Substitutions in an antibody Fv directed at a sodium ATPase epsilon subunit

The starting design was an antibody Fv modelled against the Na(+)-translocating ATPase subunit epsilon from Eubacteriales. Its VH domain sat mainly over a charged loop of the target, while VL lay against the neighbouring strands.

Target: MAAKSFLLKIVTPQQLFYSGEVEMVVVEQASGQEGYMAGHSPALKRLEKGEVKIREAEGKEPRIVQIPGGHIHVGKTMAVYTRYAGWKAGE

Starting design: VH: QVQLVQSGAEVKKPGASVKVSCKASGYTFTRYYIHWVRQAPGQGLEWMGRIYPGDGDTKYAPRLQDRVTMTRDTSTSTVYMELSSLRSEDTAVYYCARLLFWVSTNPRAGDYWGQGTTVTVSS VL: DVVMTQSPLSLPVTLGQPASISCKSSQSIKESKYFPSLNWFQQRPGQSPRRLIYKISDRDSGVPDRFSGSGSGTDFTLKISRVEAEDVGVYYCMQTEQDPPTFGQGTRLEIK

Folding the sequences together gives this model.
Amino acid sequence: MAAKSFLLKIVTPQQLFYSGEVEMVVVEQASGQEGYMAGHSPALKRLEKGEVKIREAEGKEPRIVQIPGGHIHVGKTMAVYTRYAGWKAGE
Amino acid sequence: QVQLVQSGAEVKKPGASVKVSCKASGYTFTRYYIHWVRQAPGQGLEWMGRIYPGDGDTKYAPRLQDRVTMTRDTSTSTVYMELSSLRSEDTAVYYCARLLFWVSTNPRAGDYWGQGTTVTVSS
Amino acid sequence: DVVMTQSPLSLPVTLGQPASISCKSSQSIKESKYFPSLNWFQQRPGQSPRRLIYKISDRDSGVPDRFSGSGSGTDFTLKISRVEAEDVGVYYCMQTEQDPPTFGQGTRLEIK
Repeated sequence: MAAKSFLLKIVTPQQLFYSGEVEMVVVEQASGQEGYMAGHSPALKRLEKGEVKIREAEGKEPRIVQIPGGHIHVGKTMAVYTRYAGWKAGE
Repeated sequence: QVQLVQSGAEVKKPGASVKVSCKASGYTFTRYYIHWVRQAPGQGLEWMGRIYPGDGDTKYAPRLQDRVTMTRDTSTSTVYMELSSLRSEDTAVYYCARLLFWVSTNPRAGDYWGQGTTVTVSS
Repeated sequence: DVVMTQSPLSLPVTLGQPASISCKSSQSIKESKYFPSLNWFQQRPGQSPRRLIYKISDRDSGVPDRFSGSGSGTDFTLKISRVEAEDVGVYYCMQTEQDPPTFGQGTRLEIK
């Protein structure tokens, strides 16, 4: 069975950098790496400088976005807010 | 039930090319990478590359990237691995495999391997 | 490329006795609860490989609990608590943290 998906957005002041249905997003927080999936309780969390790893489908290689830090809004949809975002080399 | 069935054995001369097929069944073909791994006689496993059948995206081992091409046909749920400019050291068993390197809640998310295809390169 | 070095390369074991196989990586492998990083495969004589362990220590479905994995950093170990006849074969570690994924050279387990 495929995992339940949710809409993920990655937003900068200049653009909507990413928008897609994904199964999991993994972020860097002060406490370490944290993964968010569909059904997680509503939350607002601060993100550290690092990678945002996106699993779009169970069998697909993760996509990786580099950010200087920011916040994630967690709920039925999820949004990462950051000053800038860029794909990791080779993306 | 997930199954990967490979094409039959091949005998080739140096300088030729070989194209091995791997037909998938029992799962959603377009949602999982297929990897190719080879094993020379008496030797270990060597990763050759992978293809995502959903969009055709590929990644190849640097040692082979100049000679290997992986393609897929979604209408037949089949992936292909082609190795050109064959040398005697390319003599090996070639495996296709569905390998999942992610955590999954799907109980059918384990690894699945084809039966292997022997390719012999001799003068 | 991350080089994976296994030891021993040949491991004769008496039935019912424990076996231990070491795998060392040329670069540190970060533990992650969300991504596989270090895997162990078994290849029985004449068969395709089969994954036993992923994420350093998690057993795949159907793998007997006599198989266990451990390690961190650059040092990883596969243990078989009591070797059975069906365990004869070659065992490979494989890192999947960095492209290209790479295998160790293999450890041949034999019953003496």

Residues are numbered sequentially along each chain, and those of the antibody are marked VH or VL. All three VH CDRs converged on target residues Glu58 to Pro62, with VH Arg31 also reaching target Glu23. In CDR-L1, VL Tyr34 and Phe35 covered the strand surface around target Val26. All structures were predicted by computer, and outcomes came from assessing their interfaces rather than from measurement. Each mutant was built on, and compared with, the best design so far, termed the working design.

1. VH Phe101→Tyr ranked better and became the working design. In CDR-H3, the phenylalanine had made no consistent target contact, whereas tyrosine lay against target Glu61 and Pro62. The adjacent VH Trp102 also gained packing with target Val26 and Ile54, so part of the benefit may have come from the way the loop settled.

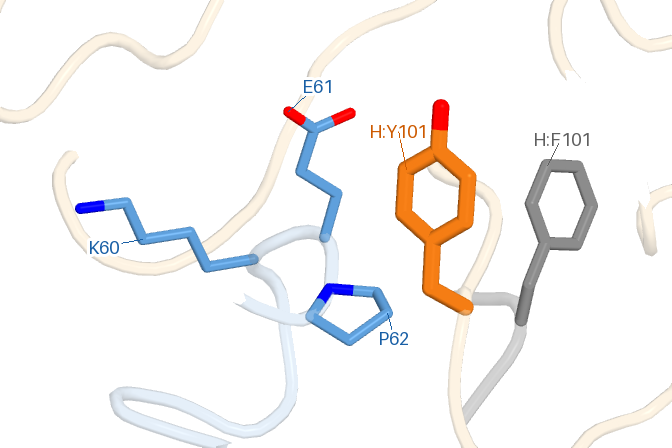
VH Phe101→Tyr beside target Lys60, Glu61 and Pro62, with the old side chain in gray, the new in orange and target residues in blue. The close-ups each come from a single predicted structure, whose polar contacts are dashed; the text goes by what most predictions agree on, which may be fewer bonds.

2. With VH Tyr33→Asp/VL Asp99→Ser, the modelled interface improved greatly, and both substitutions were carried forward. The serine removed a CDR-L3 negative charge from near target Glu61, which gained a salt bridge with VH Lys59. In CDR-H1, VH Asp33 preserved the backbone hydrogen bond to target Gly59, but gave up the ring's packing and brought its own negative charge close to Glu61. Relief of repulsion on the VL side was a plausible contributor, although the two effects could not be separated.

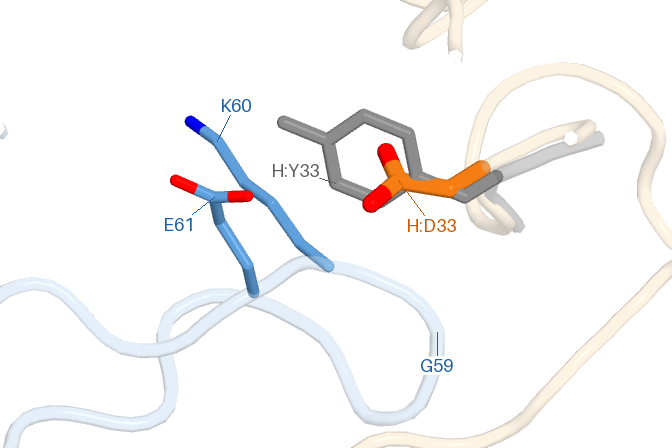
VH Tyr33→Asp with target Gly59, Lys60 and Glu61.

3. VH Tyr52→Asp/VH Ser104→Gly ranked far worse. The CDR-H2 aspartate still touched target Lys60 and added a salt bridge to it, but glycine in CDR-H3 could not supply the serine's hydrogen bond to target Glu58. A backbone bond between VH Arg31 and target Gly59 also disappeared. Either substitution, or both, could have been responsible.

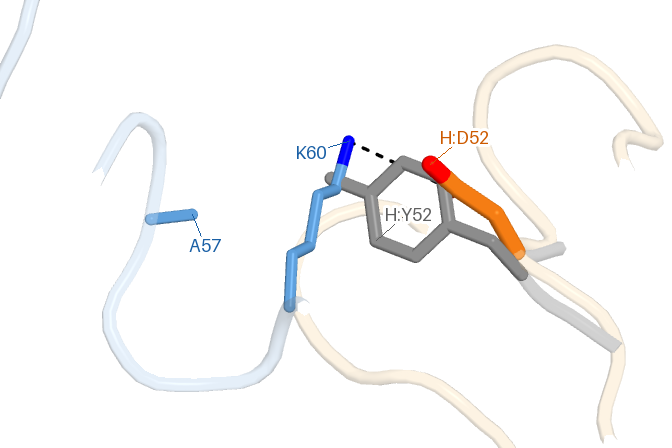
VH Tyr52→Asp near target Ala57 and Lys60.

4. VH Tyr101→Phe, which reversed the first substitution, improved the modelled interface and was retained. Phenylalanine stayed against target Glu61, without the tyrosine's hydrogen bond to it or contact with target Pro62. Elsewhere, VH Asp33 and Arg50 gained packing with target Lys60 and Glu61 respectively, and the VH Val103 backbone bonded to target Arg55. The preferred ring apparently depended on its surroundings, which the second mutant had altered.

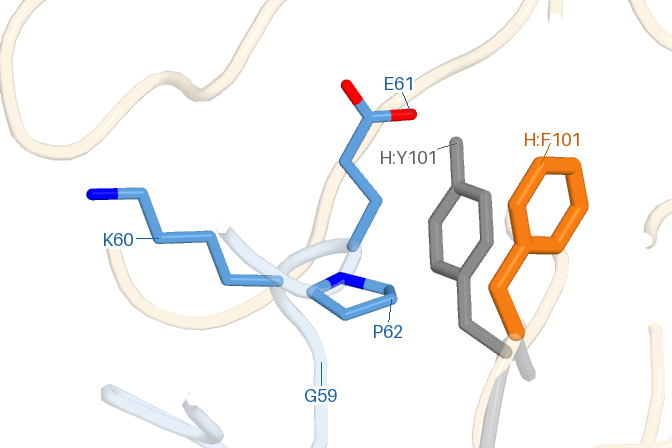
VH Tyr101→Phe alongside target residues Gly59 to Pro62.

5. After VH Arg50→Asp, the modelled interface deteriorated sharply. This CDR-H2 arginine had rested against target Glu61 and formed a salt bridge with it. Aspartate put a like charge there instead, probably turning attraction into repulsion, and VH Trp102 lost its hydrogen bond to the target Lys60 backbone.

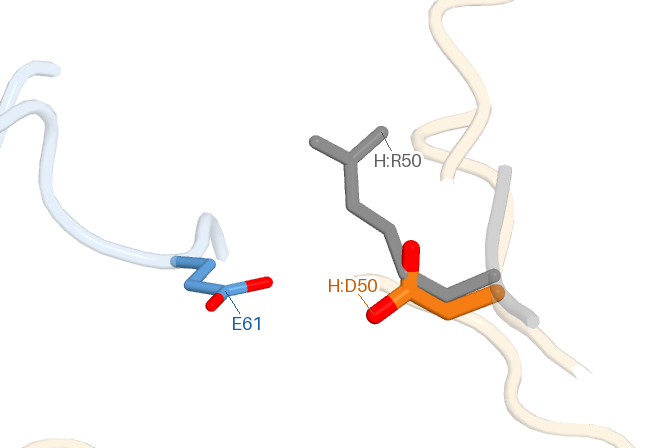
VH Arg50→Asp and target Glu61.

6. VL Tyr34→Phe left the ranking essentially unchanged and was not adopted. The ring still covered target Met24, Val26 and Gln33 to Gly35, although the hydrogen bond to the Gly35 backbone was gone. The hydroxyl therefore seemed to add little.

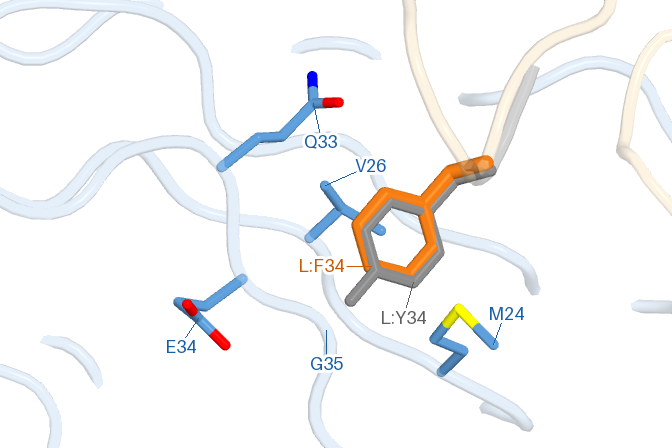
VL Tyr34→Phe with target Met24, Val26, Gln33, Glu34 and Gly35.

7. VL Phe35→Trp ranked worse than the working design. The larger CDR-L1 ring remained on target Val26 and Lys53 but exchanged target Pro62 for Gln33. Phenylalanine may have fitted better between the strands and the loop, though contacts gained elsewhere made this explanation uncertain.

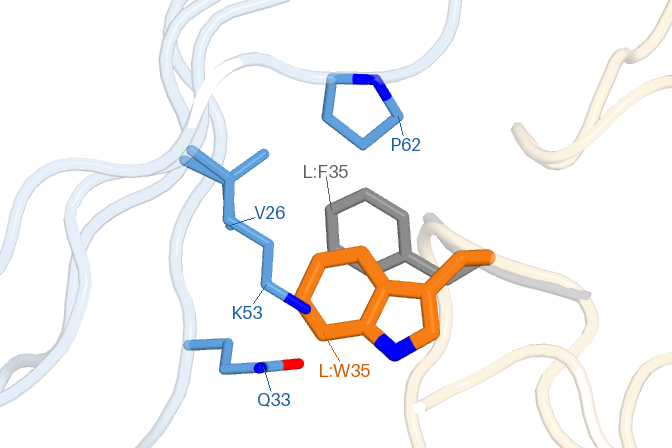
VL Phe35→Trp among target Val26, Gln33, Lys53 and Pro62.

8. VH Arg50→His caused a large deterioration in the modelled interface. Histidine touched target Glu61 and hydrogen-bonded to it, but the salt bridge was lost. A shorter, mostly neutral side chain appeared to be a poor replacement for a positive charge.

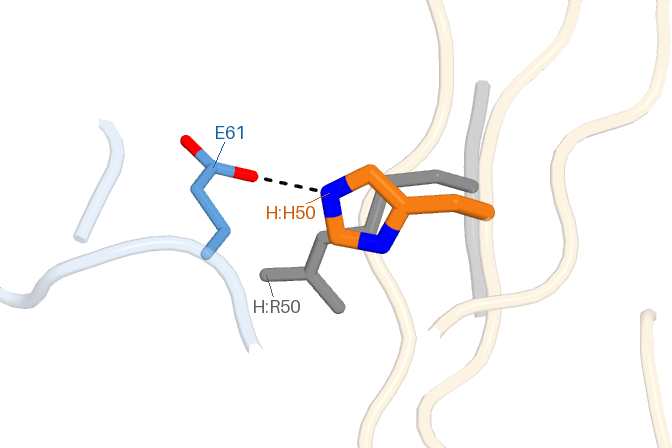
VH Arg50→His next to target Glu61.

9. The VL Tyr34→Arg mutant ranked much worse. Arginine maintained contact with target Met24 and Val26 but left Gln33 to Gly35, and VL Ser32 lost its hydrogen bond to target Gln33. Since phenylalanine had been tolerated, this surface seemed to call for a broad, flat ring.

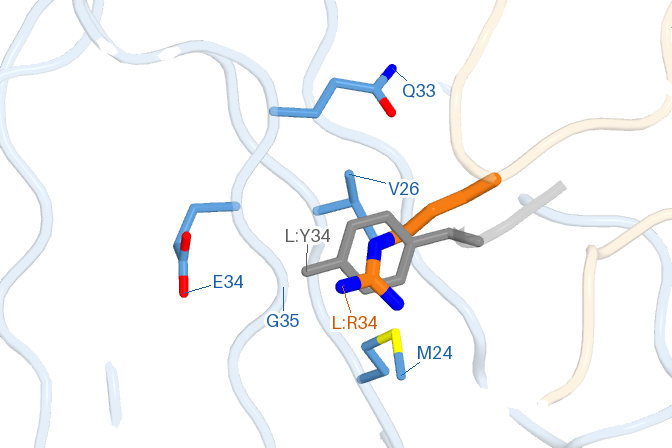
VL Tyr34→Arg with target Met24, Val26 and Gln33 to Gly35.

10. VL Lys30→Tyr made no appreciable difference to the ranking, and lysine was kept. Neither side chain engaged the target consistently, suggesting that this CDR-L1 position lay outside the interface proper.

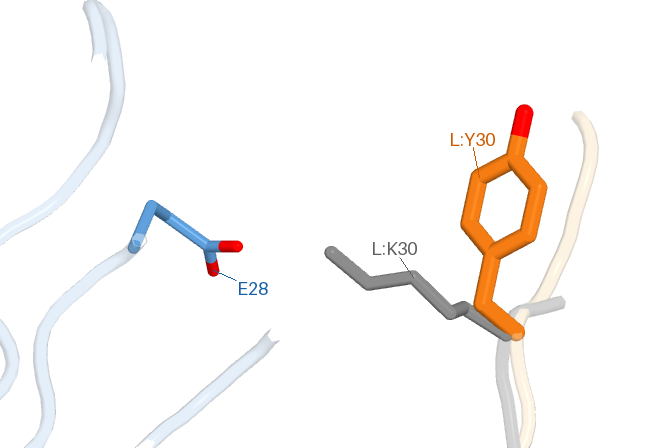
VL Lys30→Tyr shown with target Glu28.

11. With VH Asp33→Asn/VH Ser104→Thr, the modelled interface deteriorated markedly. Asparagine removed the like charge near target Glu61 and hydrogen-bonded to that residue, but lost the aspartate's bond to the Glu61 backbone and its packing with target Lys60. Threonine reproduced the serine's contacts with target Glu58. The losses at VH position 33 may have mattered, but neither substitution was tested alone.

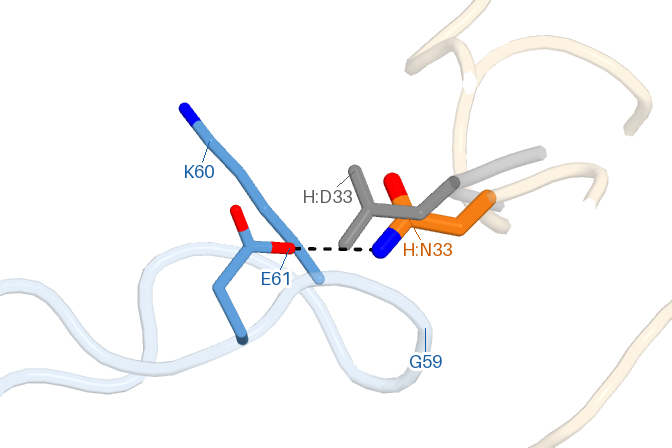
VH Asp33→Asn beside target Gly59, Lys60 and Glu61.

12. VH Trp102→Tyr ranked far worse. From CDR-H3, tryptophan had spanned target Val26, Ile54, Arg55 and Pro62 while hydrogen-bonding to the Lys60 backbone. Of these, tyrosine retained only Arg55, lying instead towards target Glu58 and Gly59. Both the breadth of the indole and its NH donor probably suited this site.

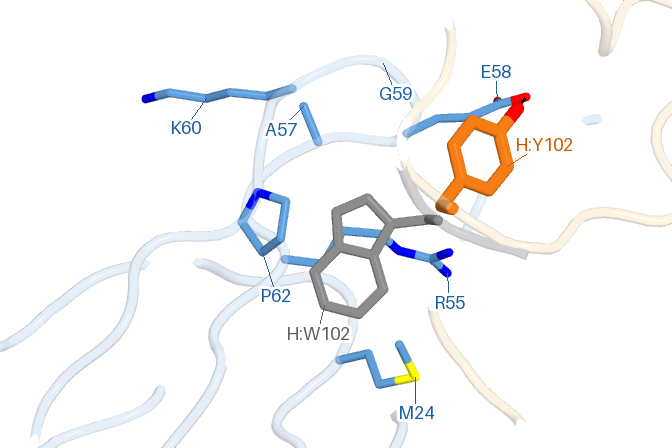
VH Trp102→Tyr with target residues including Arg55, Glu58, Gly59, Lys60 and Pro62.

13. VH Tyr52→Ser ranked about level with the working design, which stayed as it was. Serine only grazed target Lys60, where the ring had rested, and the salt bridge from VH Asp55 to that lysine was lost. New packing of VH His35 with target Glu61 and VH Trp102 with target Glu58 may have compensated.

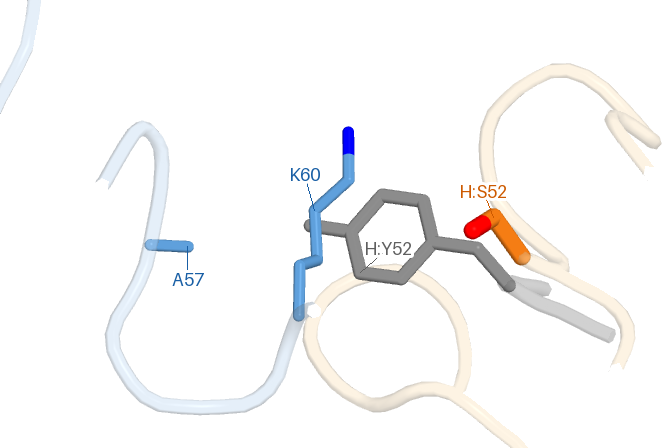
VH Tyr52→Ser near target Ala57 and Lys60.

14. VL Ser99→Leu made the modelled interface much worse. Neither residue had a stable target contact, so direct interactions did not explain the result. VH Arg50 and Phe101 lost packing with target Glu61, and VH Trp102 with target Val26, hinting that added bulk in CDR-L3 disturbed the VH loops.

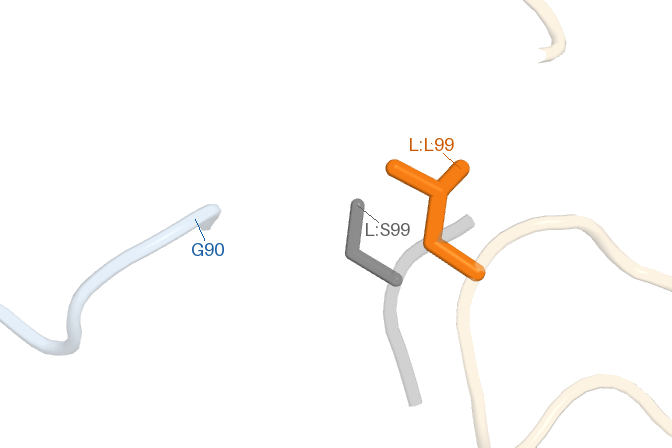
VL Ser99→Leu shown with target Gly90.

15. VH Arg50→Lys ranked worse. Lysine preserved both the packing and the salt bridge with target Glu61, leaving no lost contact to account for the decline. The penalty was smaller than with aspartate or histidine, suggesting that charge supplied much of the benefit and arginine's planar guanidinium group the remainder.

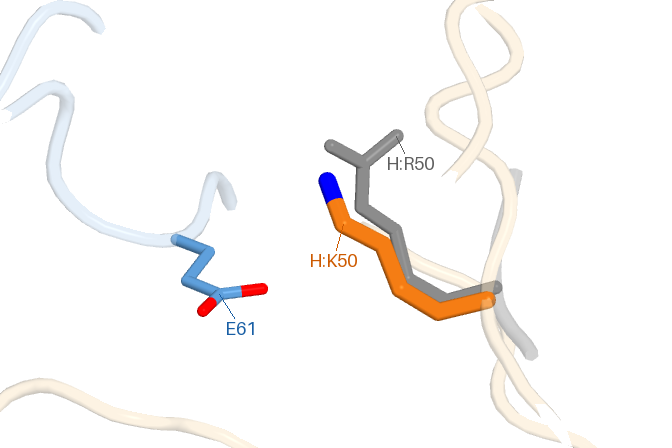
VH Arg50→Lys beside target Glu61.

16. On substitution of VH Trp102→Glu, the modelled interface deteriorated severely. Glutamate formed a salt bridge with target Arg55 but sat near the like charge of target Glu58. It also surrendered target Val26, Ile54 and Pro62 and the Lys60 backbone bond, losses that one ion pair apparently could not offset.

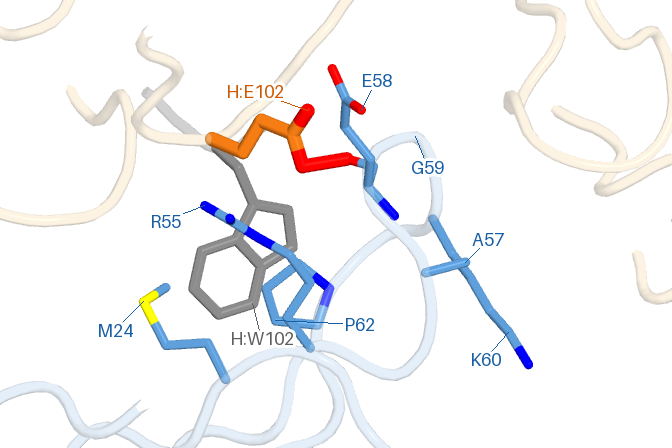
VH Trp102→Glu with target residues including Arg55, Glu58, Lys60 and Pro62.

17. VH Arg31→Ile ranked far worse. In CDR-H1, the salt bridge to target Glu23 gave way to packing with target Ala57 and a backbone hydrogen bond to Gly59. VH Asp55 also lost its pairing with target Lys60. The missing charge interactions probably outweighed the added contacts.

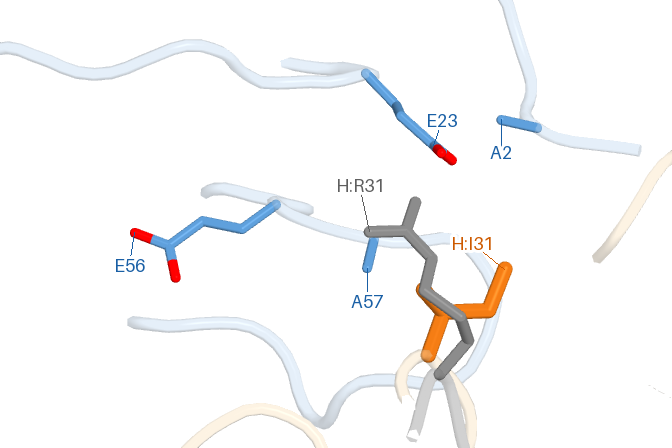
VH Arg31→Ile with target Ala2, Glu23, Glu56 and Ala57.

The best design overall was mutant 4, which ranked far better than the start and had a confidently predicted interface. Because VH position 101 had returned to phenylalanine, it differed from the start only by VH Tyr33→Asp/VL Asp99→Ser.

Final design: VH: QVQLVQSGAEVKKPGASVKVSCKASGYTFTRYDIHWVRQAPGQGLEWMGRIYPGDGDTKYAPRLQDRVTMTRDTSTSTVYMELSSLRSEDTAVYYCARLLFWVSTNPRAGDYWGQGTTVTVSS VL: DVVMTQSPLSLPVTLGQPASISCKSSQSIKESKYFPSLNWFQQRPGQSPRRLIYKISDRDSGVPDRFSGSGSGTDFTLKISRVEAEDVGVYYCMQTEQSPPTFGQGTRLEIK

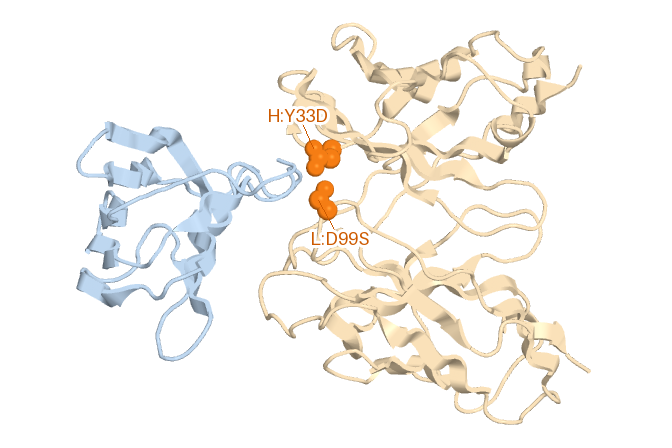
The final complex, with the target in pale blue, the Fv in pale orange and side chains that differ from the start as orange spheres.

Taken together, the predictions favored a binder that met the target's glutamates with arginine, at VH 31 for Glu23 and VH 50 for Glu61, and covered its strands with aromatic rings. These were tryptophan at VH 102, tyrosine or phenylalanine at VL 34, and phenylalanine at VL 35. Around target Glu61, they favored VH Asp33 together with a small, neutral serine at VL 99 and, in that setting, VH Phe101. VL 30 tolerated tyrosine and VH 52 tolerated serine, while support for keeping VH Ser104 came only from double mutants. The changes to avoid, on this modelled evidence, were replacing either arginine (even with lysine at VH 50), giving up the indole at VH 102 or the ring at VL 34, and adding bulk at VL 35 or VL 99.